Researcher: The target is a type II toxin-antitoxin system RelE/ParE family toxin from unclassified Adlercreutzia.

Target sequence: MRPREVLLLDDAIADLRDIRQHIYEVSRSRTVADKYLKRLRYGLRHLDYTAEACPRYRREDGGETPYRFTPLGHYIAFFIVEDDVVKVDRILHSRRDFGRALGGSGLGYN

Starting minibinder: MKLSEEQIKAFARERAEKIVEEMKKEGVPVTPGQHPYAAKAFEEKFPGAAIRDQMEFLFQLAEIIEELEAEQ

The two are predicted to dock like this:
Amino acid sequence: MRPREVLLLDDAIADLRDIRQHIYEVSRSRTVADKYLKRLRYGLRHLDYTAEACPRYRREDGGETPYRFTPLGHYIAFFIVEDDVVKVDRILHSRRDFGRALGGSGLGYN
Amino acid sequence: MKLSEEQIKAFARERAEKIVEEMKKEGVPVTPGQHPYAAKAFEEKFPGAAIRDQMEFLFQLAEIIEELEAEQ
Repeated sequence: MRPREVLLLDDAIADLRDIRQHIYEVSRSRTVADKYLKRLRYGLRHLDYTAEACPRYRREDGGETPYRFTPLGHYIAFFIVEDDVVKVDRILHSRRDFGRALGGSGLGYN
Repeated sequence: MKLSEEQIKAFARERAEKIVEEMKKEGVPVTPGQHPYAAKAFEEKFPGAAIRDQMEFLFQLAEIIEELEAEQ
């Protein structure tokens, strides 16, 4: 089996930037924030072989979506698997309302 | 169907212990939430469980695997 290329779409890139900023604000350390982001990116890279093993995301009302998901620390990556690529669309905090975030603006959380 | 936090943690520990044992034998890399049999095992154990409970299971699984590996 050949690995897929893992692509971060624009929204996922923005999510990572926001996560880095949040970790920096709570830790007051660029080193801590950078190390946290490095671990998230490492987990995303592994989707090259593992994406089809990840569970499919269904809305709470049972509605189908094109997304699969995997946890990355306190966050969840949502992605779509295609023939040769994995497209990572969002990286959201685990306490978010994913139905709204994936279809529009998310609700508040912790 | 909603599951209690205790049910989720208990099953996550059971699965984490099996995964860590498998890693010791075969050196299988463990990436939280990406292990192919964990999600399937949860769905078989708790059919119809809410998606948020499955997500919580996978988070707990990752944390417990890290705890077990740190004991090595």

All structures and binding effects here are computed, not measured.

Does E to W at binder position 56 leave binding unchanged?

Modeller: No, predicted binding goes down. E56, in the binder's third helix, only grazes target R95, and with tryptophan the binder has no reliable placement. So slight a contact hardly explains the loss. The starting design remains the reference, the best so far, on which each variant builds.

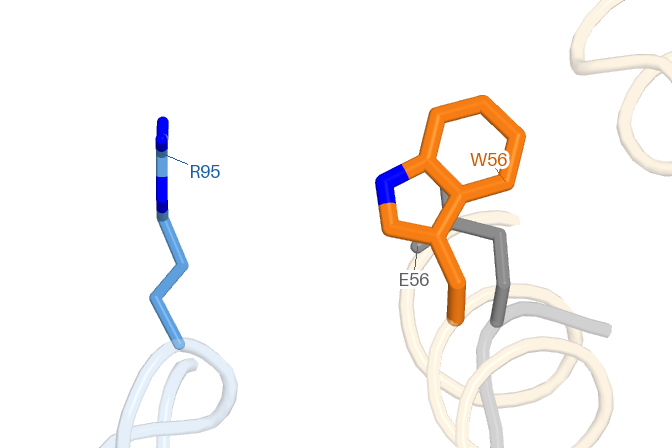
E to W at position 56 near target R95, with the old side chain gray, the new one orange and target residues blue. Only one of the repeated predictions is pictured each time, with dashes for its possible hydrogen bonds; a bond that most other predictions lack is treated as absent in the text.

Researcher: Does L to A at position 58 make the association less stable?

Modeller: No, predicted stability is about the same, so leucine stays. It touches target F69 and P71, whereas alanine reaches only P71. The binder shifts: its Q54 leaves target F69, but its H35 gains target P55 and P71, and its A62 also meets P71, which may compensate.

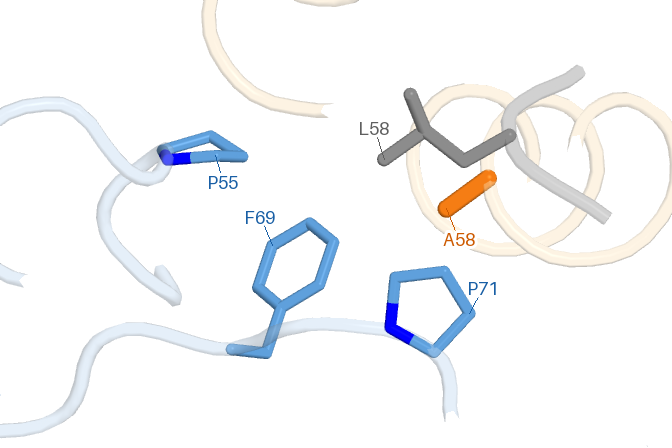
L to A at position 58, with target P55, F69 and P71.

Researcher: With R to Y at position 52, is binding stronger or weaker?

Modeller: Weaker, in the prediction. Binder R52 hydrogen-bonds to the backbone of target loop residues S94 and R96, and the variant's position is uncertain. Tyrosine probably cannot replace arginine's flexible reach and multiple hydrogen-bond donors.

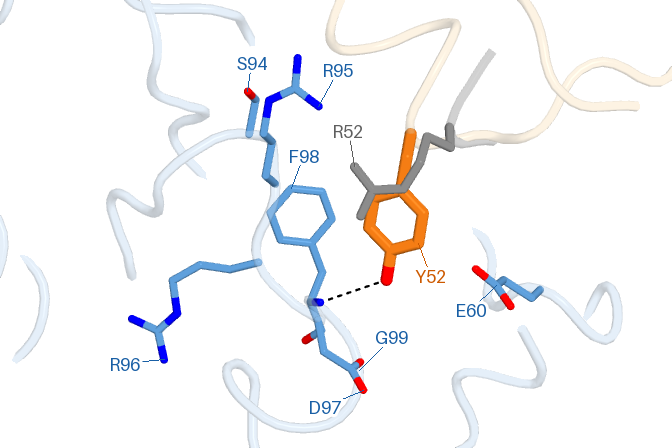
R to Y at position 52, with target E60, S94, R96 and F98.

Researcher: Does I to S at position 51 leave binding unchanged?

Modeller: No, predicted binding goes up, and this becomes the reference. Serine keeps isoleucine's contacts with target Y57 and F69 and adds a hydrogen bond to the backbone of target R58. A small hydroxyl side chain seems to suit this loop.

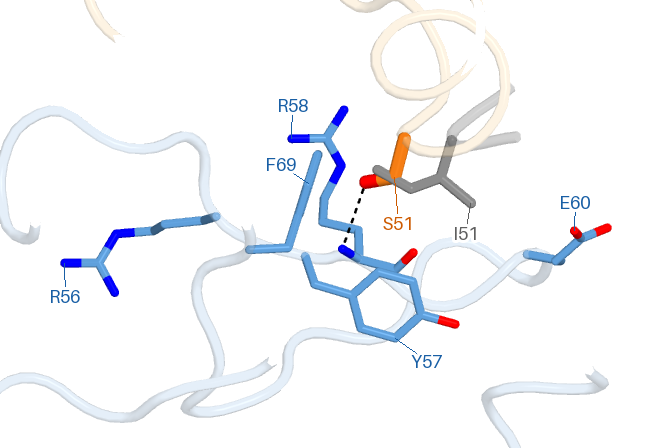
I to S at position 51, with target Y57, R58 and F69.

Researcher: Do M to F at position 55 and L to K at position 58 destabilize the association?

Modeller: Yes, it is predicted to be far less stable, with no dependable bound arrangement. Binder M55 nestles among target Y57, F69, I76, F78 and F98, while binder L58 meets target P71. A rigid ring may fit poorly, or lysine may bring charge onto a nonpolar surface.

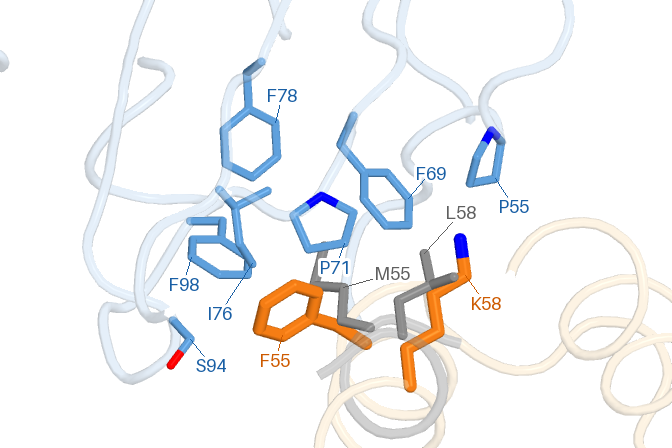
M to F at position 55 and L to K at position 58, with target F69, P71, F78 and F98.

Researcher: Stronger or weaker for S to N at position 51, Q to G at 54 and L to R at 58?

Modeller: Far weaker, as modelled, and the placement is unresolved. The original residues supply the bond to target R58 and contacts with target P55, Y57, F69 and P71. Glycine may also loosen the third helix, but the effects cannot be separated.

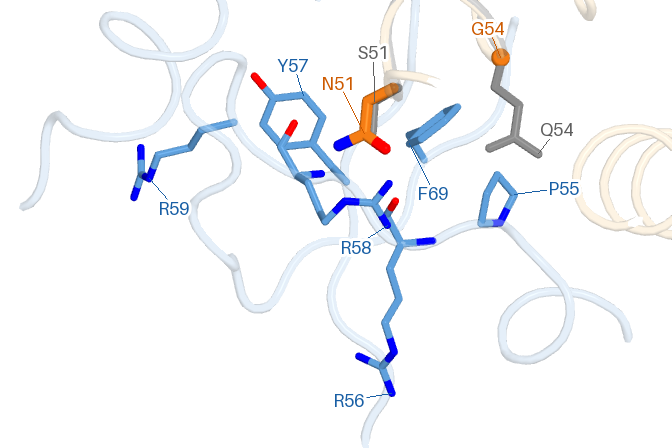
S to N at position 51 and Q to G at position 54, laid onto the reference pose beside target P55, R58 and F69.

Researcher: Is binding unchanged by E to K at position 43?

Modeller: No, computed binding drops. E43, in the binder's second helix, just brushes target P55, and the charge-reversed variant cannot be placed reliably. The contacts offer no clear reason.

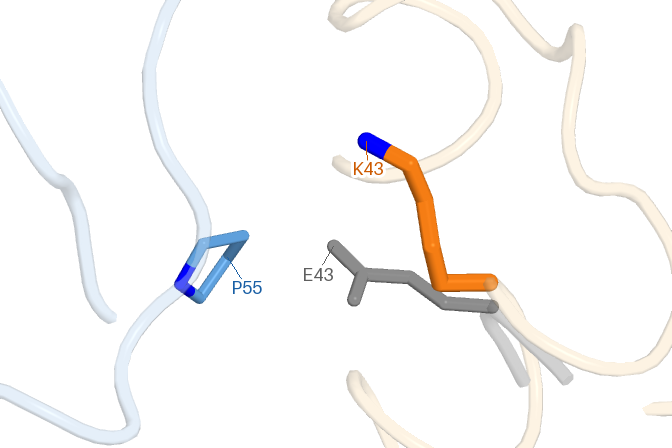
E to K at position 43, with target P55.

Researcher: Do H to I at position 35 and Q to L at position 54 make the complex less stable?

Modeller: No, it is predicted to be more stable and becomes the reference. Binder residue 35 still meets target P71, and residue 54 still meets target P55 and F69. Nonpolar side chains plausibly match those rings better, though neither mutation is tested alone.

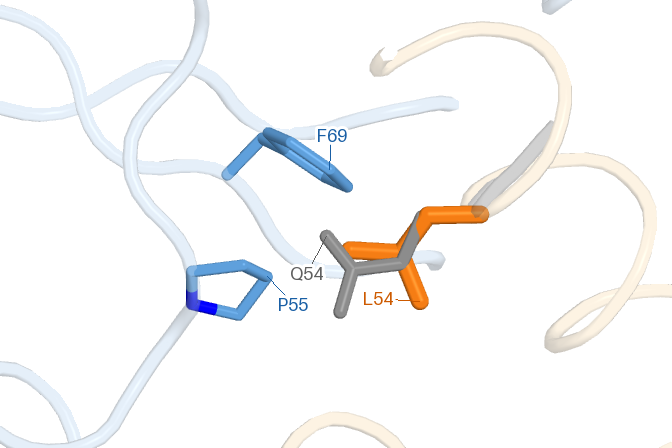
Q to L at position 54, with target P55 and F69.

Researcher: Take I to V at position 19, L to A at 61 and A to L at 62: stronger or weaker?

Modeller: Stronger by prediction, so all three join the reference. Binder L62 reaches target P71, where alanine had no steady contact. Positions 19 and 61 make no lasting contact before or after. The added nonpolar contact may help, but its share is unknown.

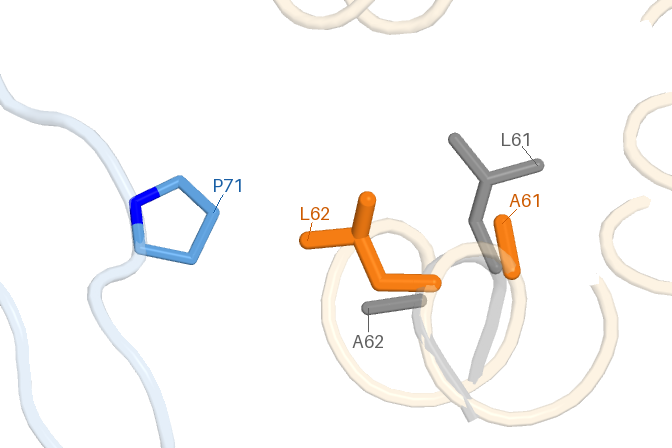
A to L at position 62 and L to A at position 61, with target P71.

Researcher: Does L to F at position 58 leave binding as it is?

Modeller: No, predicted binding falls sharply. Phenylalanine keeps target P71 and adds target P55 and F69, so contacts alone don't explain it. Since alanine was tolerated earlier, the ring may simply be too bulky.

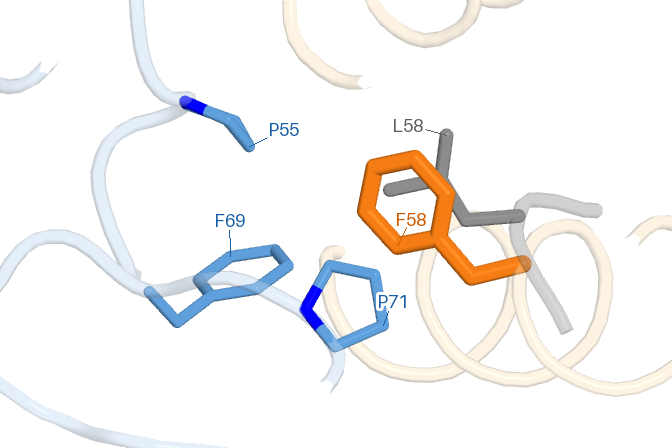
L to F at position 58, with target P55, F69 and P71.

Researcher: Is the association less stable with P to N at positions 32 and 36, R to D at 52 and F to R at 59?

Modeller: Yes, far less in the prediction, and no convincing pose emerges. In the reference, binder P32 rests against target Y42 and H46, and binder P36 against target T50 and A53. Binder R52 forms a salt bridge with target E60, which aspartate could repel. Binder F59 lies among target P71, H74, Y75, I76 and S94. Any of these replacements could hurt.

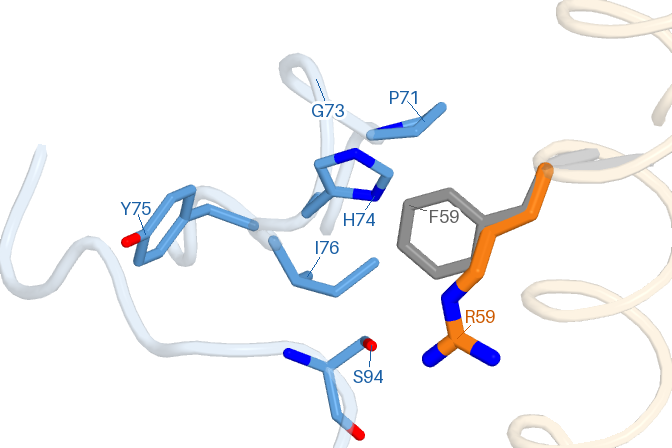
F to R at position 59, laid onto the reference pose beside target P71, H74 and I76.

Researcher: Stronger or weaker with T to V at position 31, P to L at 32 and F to E at 59?

Modeller: Much weaker, as computed. Valine loses light contact with target Y42 and H46, leucine keeps proline's contacts there, and binder P36 leaves target T50. Glutamate hydrogen-bonds to target H74 and S94, perhaps a poor exchange for the ring's packing.

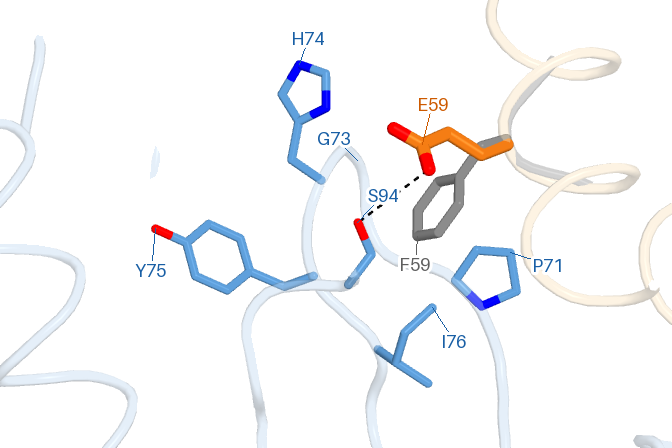
F to E at position 59, with target P71, H74 and S94.

Researcher: Do E to L at position 43 and F to R at position 59 leave binding unchanged?

Modeller: No, modelled binding goes down steeply. Leucine loses a faint touch on target P55, and arginine only skims target G73. Vacating the phenylalanine's site seems the likelier cause, although changing position 43 alone also hurt earlier.

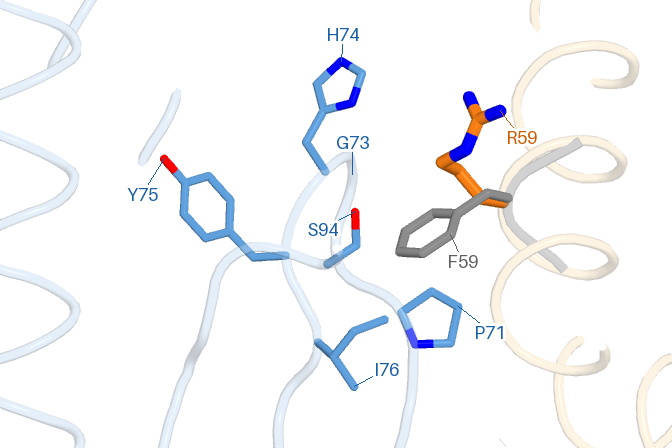
F to R at position 59, with target P71, G73 and I76.

Researcher: Does G to A at position 33 destabilize the complex?

Modeller: No, predicted stability is about equal, and the reference stands. Glycine lightly touches target H46 and T50, alanine only T50. The added methyl apparently finds little to grip.

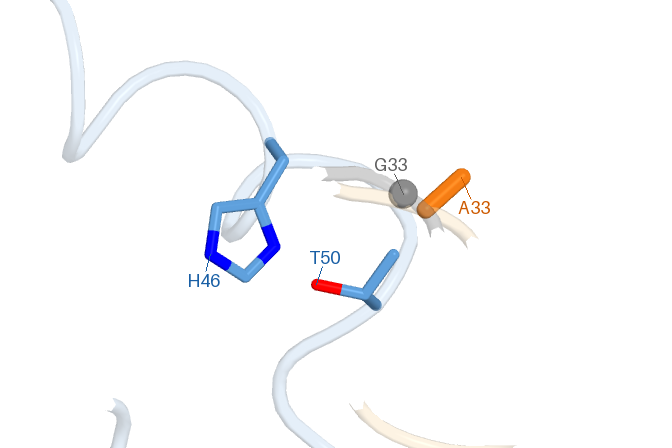
G to A at position 33, with target H46 and T50.

Researcher: Which word fits L to I at position 58 with F to Y at position 59: stronger or weaker?

Modeller: Weaker, by a large predicted margin. Isoleucine retains target P71. Tyrosine hydrogen-bonds to the backbone of target G73 and Y75 but stops packing against H74 and Y75. Binder P36 loses target T50, binder S51 loses target F69, and binder R52 loses its salt bridge. Accommodating the hydroxyl or isoleucine's branching may strain the wider interface.

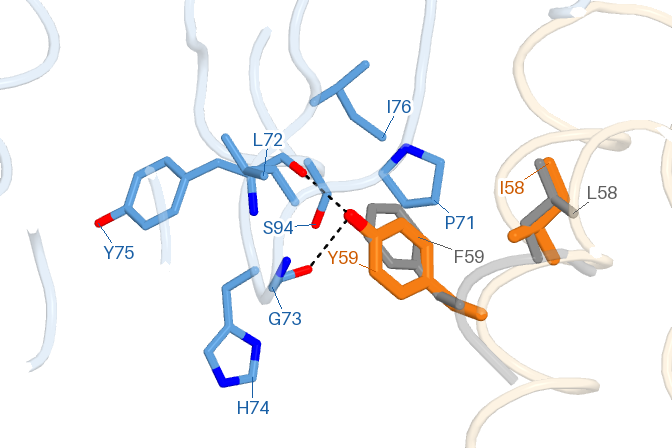
F to Y at position 59 and L to I at position 58, with target P71, G73 and Y75.

Researcher: Does T to S at position 31 leave binding unchanged?

Modeller: Yes, essentially unchanged in the prediction, so threonine stays. This binder loop residue grazes target Y42 and H46, while serine grazes only H46, suggesting the methyl contributes little.

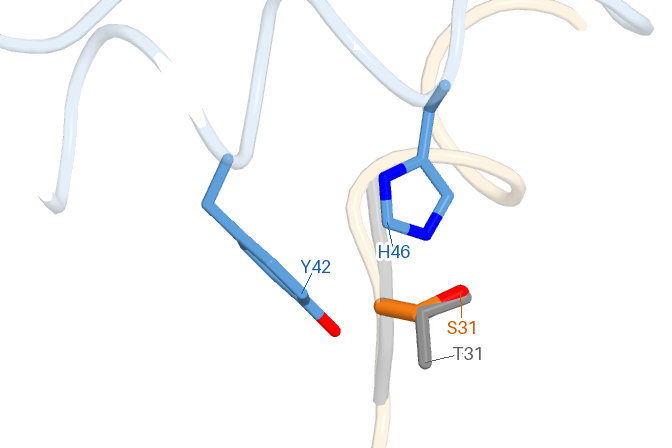
T to S at position 31, with target Y42 and H46.

Researcher: Do S to T at position 4, P to K at 29, G to A at 33 and A to I at 38 make the association less stable?

Modeller: No, predicted stability rises, making this the reference. Positions 4, 29 and 38 have no steady target contact either way, and 33 still brushes target H46 and T50. Binder P36 gains target C54, so the second helix may sit better, but no single mutation can be credited.

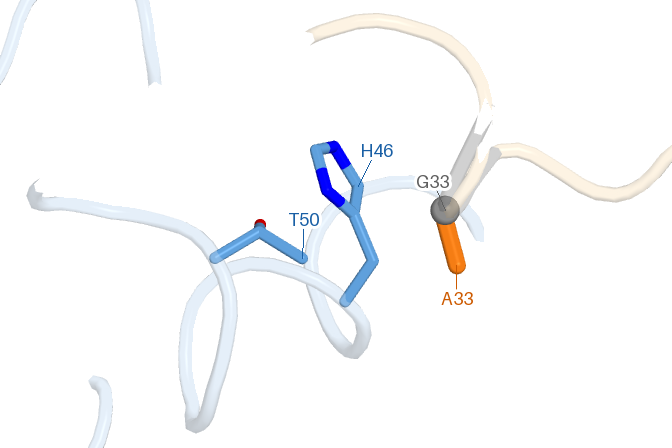
G to A at position 33, with target H46 and T50.

Researcher: Stronger or weaker for A to Q at position 33, P to G at 36, S to G at 51 and R to T at 52?

Modeller: Far weaker is the prediction, with no trustworthy placement. The glycines remove side chains that meet the target's T50, A53 and C54 and its Y57 loop, and may loosen both helices. Threonine cannot replace the salt bridge to target E60. Their separate costs are unknown.

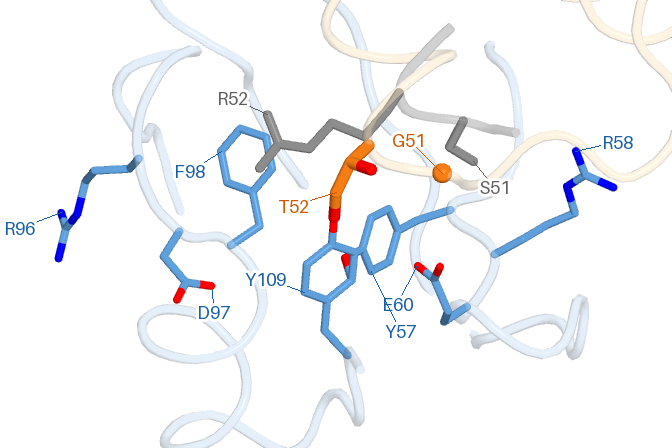
R to T at position 52 and S to G at position 51, with target Y57, R58, E60 and R96.

Researcher: Is binding unchanged with E to N at position 43, S to M at 51 and F to T at 59?

Modeller: No, predicted binding drops greatly. Asparagine loses the slight contact with target P55. Methionine keeps target Y57 and F69 but loses the bond to R58. Threonine scarcely reaches target P71, G73 and I76, and binder M55 loses target I76. These losses may add up.

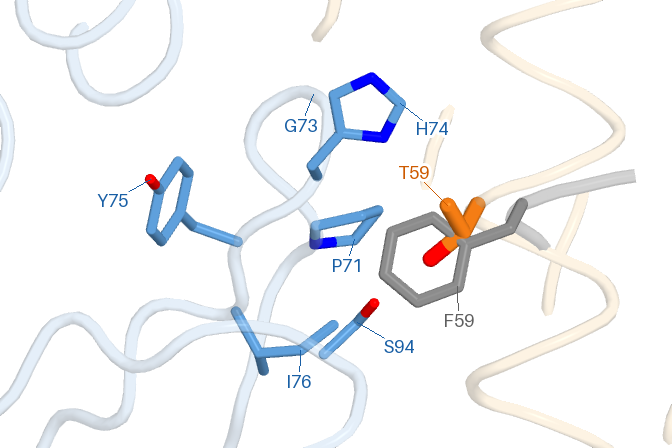
F to T at position 59, with target P71, G73 and I76.

Researcher: Which design is best overall?

Modeller: The reference that added the mutations at positions 4, 29, 33 and 38 to those at 19, 35, 51, 54, 61 and 62. It is predicted to bind far better than the start, with a confidently modelled interface.

Final sequence: MKLTEEQIKAFARERAEKVVEEMKKEGVKVTPAQIPYIAKAFEEKFPGAASRDLMEFLFQALEIIEELEAEQ

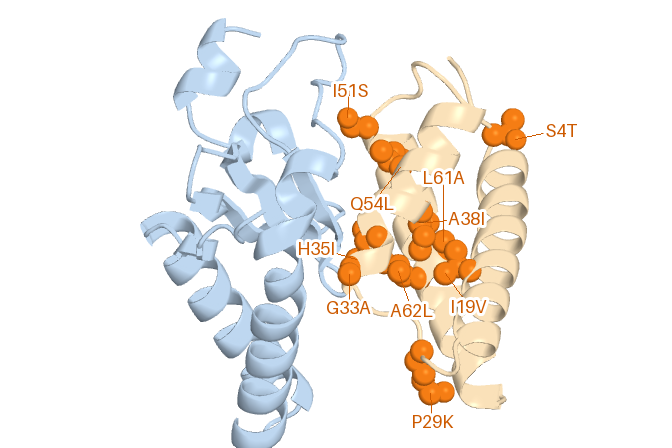
The final complex, with the target pale blue, the binder pale orange and side chains that differ from the start as orange spheres.

Researcher: What does this target want from a binder?

Modeller: The predictions favor a largely nonpolar face on the binder's third helix: flexible M55 in the target's aromatic cluster, F59 against the target's H74 to I76 stretch, and leucines at 54, 58 and 62 across target P55, F69 and P71. Alongside, they favor small, polar S51 and long, positive R52 bonding to target loop backbones, with the arginine also pairing with target E60. The binder's second helix adds nonpolar contacts through P32, I35, P36 and A39.

They disfavor aromatic rings at binder positions 52, 56 and 58, and lysine at 43. Every variant replacing binder F59 is predicted to be far worse, even with new hydrogen bonds, although each also carries other mutations.